Mutational analysis of a nanobody designed against ferrous iron transport protein A

The target is ferrous iron transport protein A from Streptomyces, possibly a single domain of it: MEPVRKKDIHMTIRYYLSFSMDPLMPREGEGDFNFFALGDGEINSTGGTVVRLDPGQQGSLDVCTSDTRYVRRLEVAELTPGTQLCVVNKGNVGLIEIRALPDPKAPSSYLTFDATIWRQAIRSQ

The starting nanobody (VHH), numbered sequentially rather than by an antibody scheme, is: QVQLQESGGGLVQAGGSLRLSCAASGSPVSKNTVTWYRQAPGKQREWVATMLSTGVKFYASSVEGRFTLSRDNAKNTVYLQMNSLKPEDTAVYYCNLLRGTVEYWGQGTQVTVSS

Structure prediction before any mutation:
């Protein structure tokens, strides 16, 4: 199965990444991978699940579809550059690699990440 | 008990500048999330800008590059510097403080930008 890949995605709060829409870019609203301004920043998936992989664990379609430790949300304070996340929603599987966290010294801030998306990977029948 | 007082609104010509203030009491702005919203007559309330307790700042695309958040912790006040104002910026501007899961609102300050 050939994934869709995009590097260096910049996403501000109140925006989300849709795994199924083209082009693969953040949009205002909520969907597959959300960034909310709760607490010090929160990520989640509307109707889906998120797993933070262990340090040193390399994500893949197999890893992301076999891990049952999903949570509903993660705080940005729990993340570091290089953290990998598995996001599963509506049969789509996303591997997110955090590249940069929001910076209080920047005039305007973003969550910066790479995405690898396997579309309709779980949907059977 | 958290209370918020907005100030600094007024009438300004297009291209002009205003600085809004949100003075808080009952909780430090440095430990809470502070958000500016605006609402024009007949329209839904619109998100403008948010400062997290860490000082991280986010802006709506319609204002990014023109509006700047800052804060003065000694005065317990968050500022919204509004430059290059346009008639579509005309609205009542509201300050919101989020402490844990509880929101507190000011009464708003009117900004009117004439063409």
């Amino acid at each position: 199965m050939e994934p869709v890949r995009k590097k260096d995605i910049h996403m501000t709060i109140r925006y989300y990444l849709s795994f199924s829409m083209d082009p693969l870019m953040p949009r205002e609203g909520e969907g597959d991978f959300n960034f909310f301004a709760l607490g010090d920043g929160e990520i989640n998936s509307t109707g889906g699940t998120v797993v933070r992989l262990d340090p040193g664990q390399q994500g893949s379609l197999d890893v992301c579809t076999s891990d049952t430790r999903y949570v509903r949300r993660l705080e940005v304070a729990e993340l570091t550059p290089g953290t990998q996340l598995c996001v599963v929603n509506k049969g789509n599987v996303g591997l997110i690699e955090i590249r940069a966290l929001p910076d209080p010294k920047a005039p305007s801030s973003y969550l910066t990440f790479d995405a690898t998306i396997w579309r309709q990977a779980i949907r059977s029948q | 008990q958290v209370q918020l007082q907005e100030s600094g609104g007024g009438l300004v010509q297009a291209g002009g500048s205003l600085r809004l203030s949100c003075a808080a009491s009952g909780s430090p702005v440095s430990k809470n999330t502070v958000t500016w919203y605006r609402q024009a007559p007949g329209k839904q309330r619109e998100w403008v800008a948010t400062m997290l307790s860490t000082g991280v700042k986010f802006y709506a695309s319609s204002v990014e590059g023109r509006f700047t958040l800052s804060r003065d912790n000694a005065k317990n006040t968050v500022y919204l510097q509004m430059n290059s104002l346009k008639p579509e910026d005309t609205a009542v501007y509201y300050c919101n403080l989020l402490r844990g899961t509880v929101e507190y609102w000011g009464q708003g300050t009117q900004v009117t930008v004439s063409s």

All structures described here, and every gain, loss or lack of change, come from computation rather than measurement.

The double mutant T33->Y/F58->W ranks far lower than the starting sequence. In the nanobody, T33 of CDR1 only grazes target A37 and G39, whereas F58 of CDR2 packs against target T12, I13, F35, P102 and S109. The mutant has no reliable modelled pose, so its contacts cannot be assessed. Both mutations add bulk and could crowd the interface, but their effects cannot be separated.

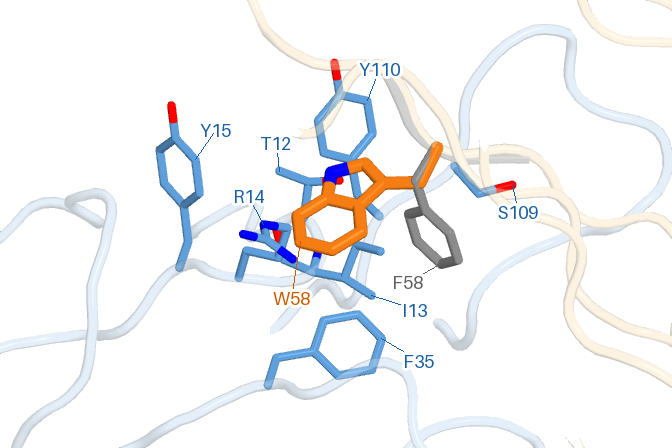
F58->W, with the mutant laid onto the earlier design's pose near target T12, I13, F35 and S109; the old side chain is gray, the new one orange and target residues blue. Each close-up shows one of several predicted models, with close polar atoms joined by dashes; the description keeps to bonds found in a majority of the models.

On its own, F58->L is predicted to be severely damaging, and it too leaves the binding pose uncertain. Leucine is hydrophobic, but it is shorter than phenylalanine and branched rather than flat. The site formed by target T12, I13, F35, P102 and S109 therefore seems to need the reach and shape of the ring as well as a nonpolar side chain.

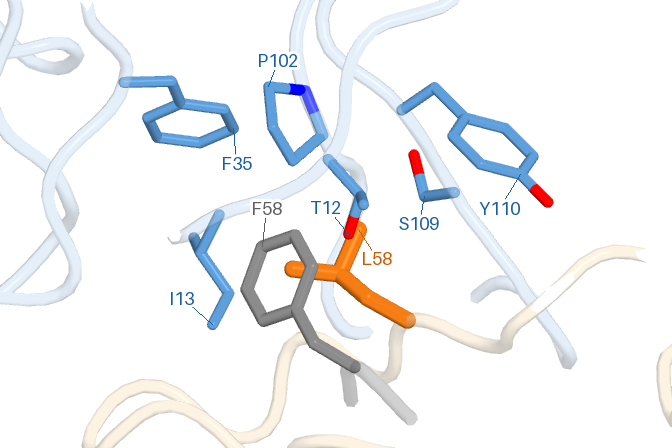
F58->L with target T12, I13, F35, P102 and S109.

The CDR2 mutant T54->L/K57->R outperforms the starting sequence in silico. Where T54 only brushes target D40 and P104, L54 packs against D40 and hydrogen bonds to it through its own backbone. R57 keeps the lysine's hydrogen bond to the target P104 backbone and its main-chain pairing with target S109. It gives up packing on P107 but adds a bond to the A106 backbone, in keeping with the several donors of a guanidinium group. Nanobody T33 also gains a bond to the target A37 backbone, and nanobody L52 packs against that alanine. Either mutation may account for the gain, and both are carried forward in the parent sequence, the best design so far.

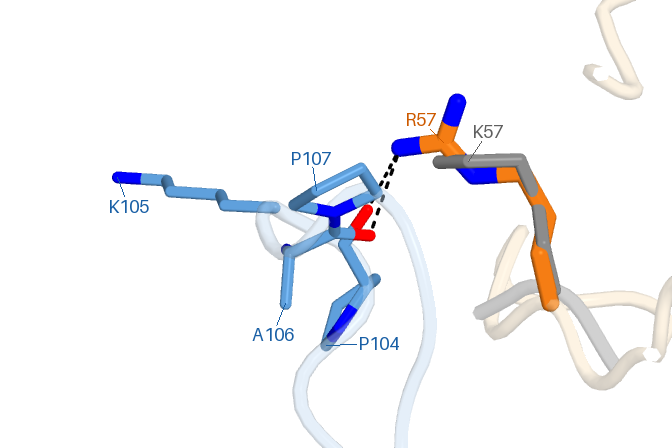
K57->R with target P104, K105, A106 and P107.

In CDR3, L98->H is expected to reduce affinity. The leucine makes only glancing contact with target A37 and L38, and the histidine retains just a light touch on A37. Nanobody T33 loses its bond to the A37 backbone, and nanobody Y37 no longer packs on target R14. A polar ring may be a poorer support for these residues than leucine, which is retained.

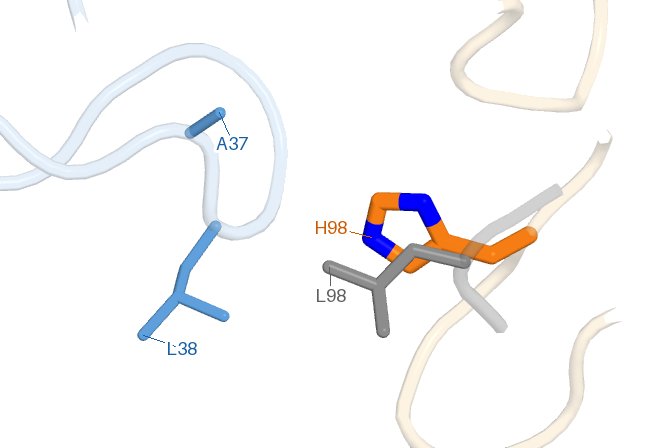
L98->H with target A37 and L38.

The mutant T33->V ranks higher and becomes the parent sequence. Replacing the threonine hydroxyl with a methyl group removes the hydrogen bond to the target A37 backbone, but the valine packs along target A37, L38 and G39. Nanobody S53 also gains a bond to the G39 backbone. Since the two side chains are nearly the same size, the result suggests that close nonpolar contact with this loop is worth more than the bond it replaces.

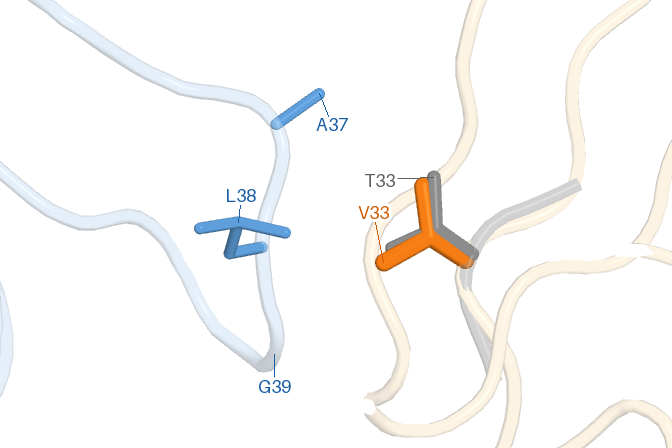
T33->V with target A37, L38 and G39.

With F58->S, the design underperforms by a wide margin in silico. The serine still contacts target T12 and I13, and it hydrogen bonds to T12 and the I13 backbone, but it does not reach F35, P102 or S109. In addition, nanobody W47 loses its packing on target T12 and I13, and nanobody V56 its packing on target D103. The new polar contacts apparently cannot make up for a ring that spans several separate segments of the target. F58 is kept.

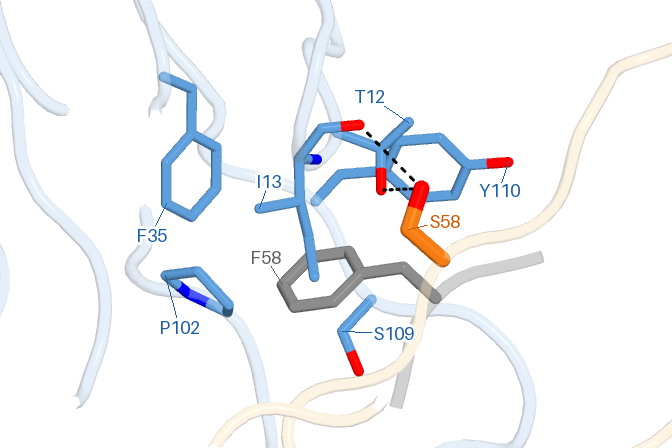
F58->S with target T12, I13, F35, P102 and S109.

The conservative mutation V33->I is predicted to be damaging. Isoleucine still packs on target L38 and G39, but not on A37. In CDR2 of the nanobody, L52 also loses A37, S53 loses its bond to the G39 backbone, and the L54 backbone no longer bonds to target D40. The extra carbon plausibly holds this target loop slightly away from CDR2, and valine stays in the parent sequence.

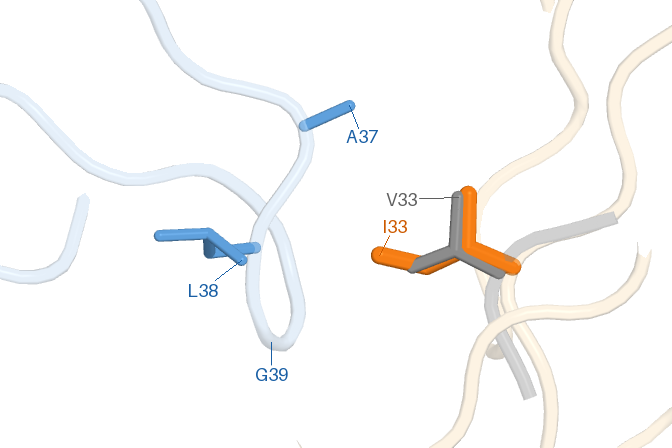
V33->I with target A37, L38 and G39.

Tested on the current parent sequence, F58->L again ranks far lower. No dependable pose emerges to replace the one in which phenylalanine contacts target T12, I13, F35, P102 and S109. The mutations adopted at nanobody positions 33, 54 and 57 evidently do not relieve the dependence on this ring.

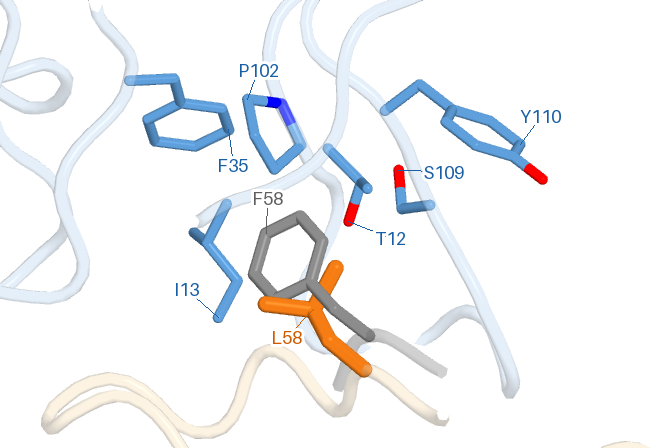
F58->L with target T12, I13, F35, P102 and S109.

Y59->T, in CDR2, is expected to enhance affinity and is carried forward. The tyrosine packs on target S108 and hydrogen bonds to the target P107 backbone. Threonine gives up the P107 bond but keeps the packing, and it bonds to S108 through both its side chain and its backbone. Nanobody R57 now packs on P107 and framework E64 on S108, although R57 loses its bond to the target P104 backbone and V56 loses contact with target P102 and D103. The shorter side chain probably lets the main chain sit closer to S108.

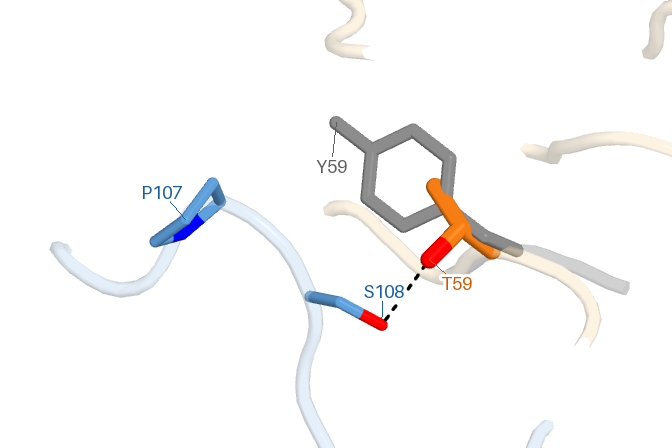
Y59->T with target P107 and S108.

R57->W is predicted to reduce affinity sharply. In the parent sequence, the arginine bonds to the target A106 backbone, packs on P107 and pairs its main chain with that of S109. The mutant cannot be placed on the target with confidence. A rigid indole is probably ill suited to following this loop, unlike the long, flexible, positively charged side chains of lysine and arginine. R57 is retained.

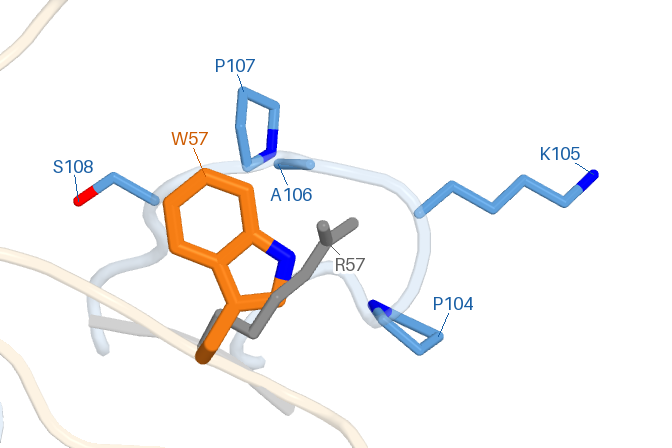
R57->W, with the mutant laid onto the earlier design's pose near target P104, K105, A106, P107 and S108.

The mutation T59->S is predicted to be tolerated, and with no clear gain the parent sequence is unchanged. Serine preserves the hydrogen bond from the nanobody backbone to target S108, while the side-chain bond and the packing on S108 disappear. This suggests that the benefit of a small residue here lies mainly in the backbone contact, which tyrosine does not make.

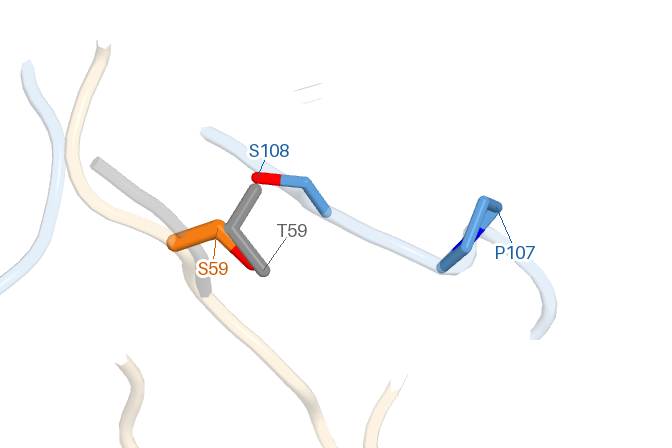
T59->S with target P107 and S108.

L54->V likewise ranks about level with the parent sequence and is not adopted. Valine still packs on target D40 but lacks the backbone hydrogen bond to it. Elsewhere in the nanobody, L52 loses target A37 and S53 loses its main-chain pairing with target G39, while V56 regains target P102. A smaller aliphatic residue thus appears adequate at position 54, even without the bond.

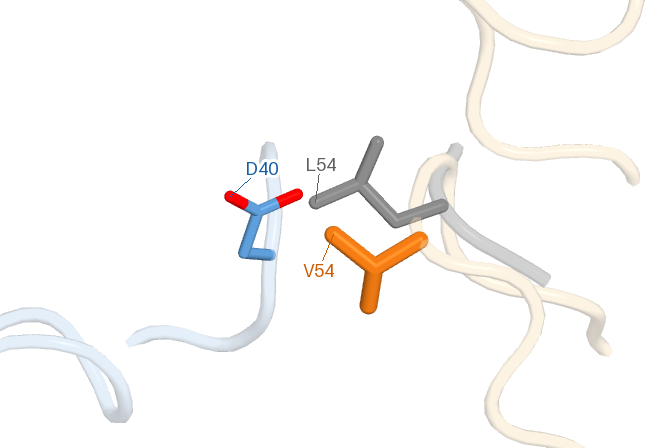
L54->V with target D40.

The CDR2 mutant V56->Y/T59->E is predicted to be strongly damaging. Valine packs only on target P104, and tyrosine extends this contact to P102 and D103. Glutamate keeps the backbone bond and packing at target S108 but loses the threonine's side-chain bond. Nanobody F58 also loses contact with target T12, and nanobody E64 with S108. A carboxylate at position 59 might be unfavorable so near E64, but neither mutation is isolated and the contacts do not clearly explain so large a drop. Neither is kept.

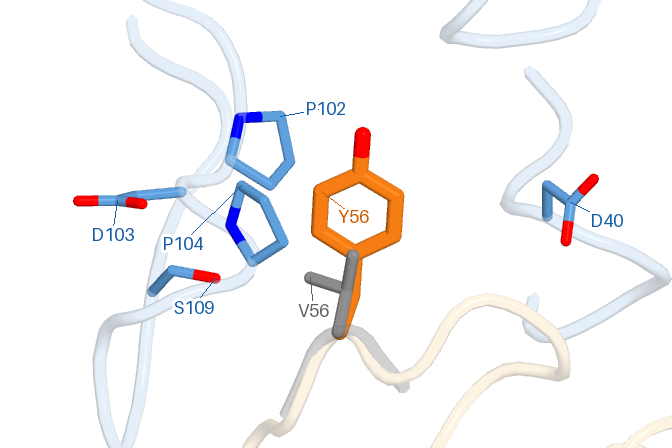
V56->Y with target D40, P102, D103 and P104.

The single mutant V56->W outperforms the parent sequence in silico and replaces it. Tryptophan keeps the valine's contact with target P104 and adds L101, P102 and the helical residues V76 and A77. It also hydrogen bonds to the P102 backbone. The indole suits such a site, offering a broad nonpolar face along with an NH donor. These gains apparently outweigh the packing lost between nanobody Y37, W47 and L52 and target R14, T12 and I13, respectively.

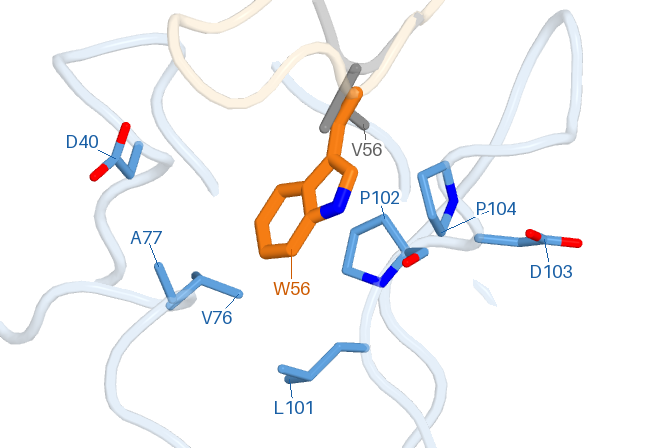
V56->W with target V76, A77, L101, P102 and P104.

In this background, F58->S ranks lower, though by less than before. Serine contacts target T12 and I13 and bonds to the I13 backbone, again leaving F35, P102 and S109 out of reach. Nanobody W47 shifts from I13 to target Y15 and E28, L52 gains I13 as T50 loses it, and W56 loses target L101. The mutations adopted since the earlier test may cushion the loss of the ring, but phenylalanine remains preferred.

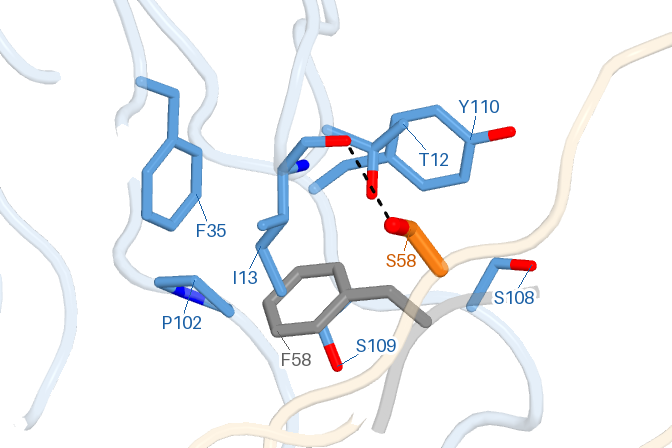
F58->S with target T12, I13, F35, P102 and S109.

The CDR3 mutation V102->E is expected to have little effect on affinity. Neither valine nor glutamate makes a persistent contact with the target, which probably explains why a new charge is accommodated. The parent sequence keeps valine.

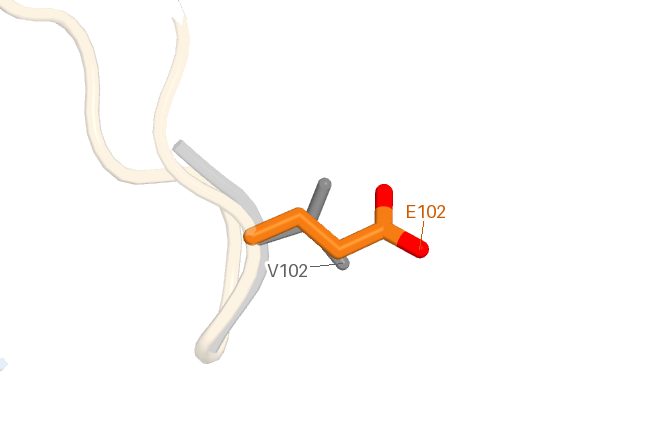
V102->E, with no target residue close enough to be drawn.

The mutant L54->S underperforms in silico. Serine packs on target D40, as leucine does, and restores a backbone hydrogen bond to it that the current parent sequence lacks. Nanobody L52 gains target I13 and nanobody E64 bonds to target Y110, while T50 loses I13. These contacts do not readily explain the decline. Together with the neutral valine result, however, it suggests that nonpolar bulk matters more at position 54 than the bond to D40.

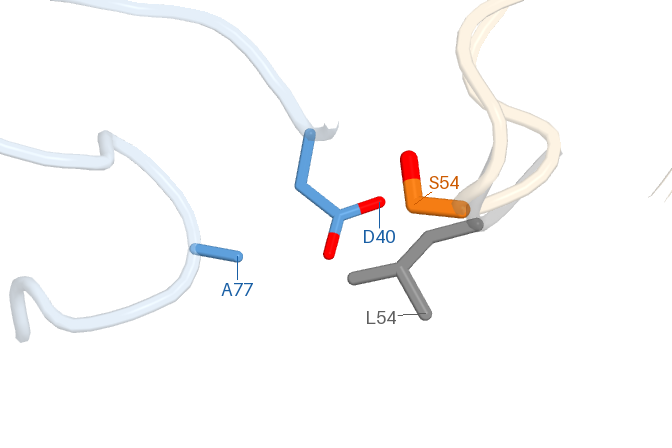
L54->S with target D40 and A77.

The best design overall is T33->V/T54->L/V56->W/K57->R/Y59->T, which ranks far higher than the starting nanobody and has a confidently predicted interface. Its sequence is: QVQLQESGGGLVQAGGSLRLSCAASGSPVSKNVVTWYRQAPGKQREWVATMLSLGWRFTASSVEGRFTLSRDNAKNTVYLQMNSLKPEDTAVYYCNLLRGTVEYWGQGTQVTVSS

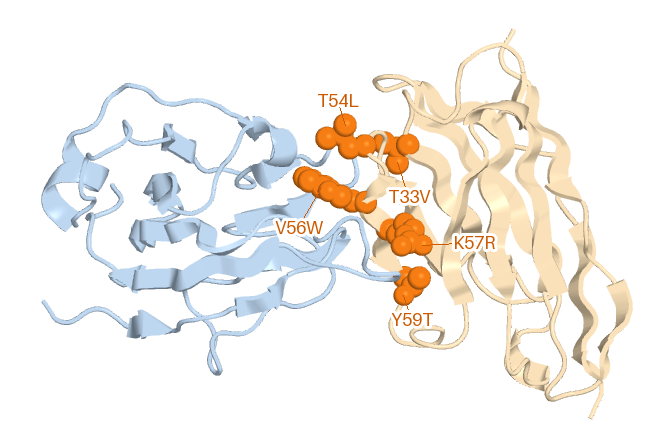
The final complex, with the target in pale blue, the nanobody in pale orange and the side chains that differ from the start as orange spheres.

For this target, the predictions favor an interface carried mainly by CDR2. Nanobody F58 spans target T12, I13, F35, P102 and S109, with W47 and T50 also packing on I13. Tryptophan is favored at nanobody position 56, where it covers target V76, A77, L101, P102 and P104. Position 57 suits a long, flexible donor such as arginine, which in the final model bonds to the target K105 and A106 backbones and pairs its main chain with S109. Position 59 prefers a small residue, threonine or serine, whose backbone can bond to target S108.

Along the target loop from A37 to D40, the predictions favor valine at nanobody position 33 and leucine or valine at 54, with L52 packing on A37 and S53 bonding to G39 and D40. They disfavor leucine or serine at nanobody position 58, tryptophan at 57, isoleucine at 33, serine at 54 and histidine at 98. The pairs T33->Y/F58->W and V56->Y/T59->E are also disfavored, although the mutation responsible in each is unresolved. Across these mutants, well-fitted nonpolar packing is often predicted to count for more than an added hydrogen bond.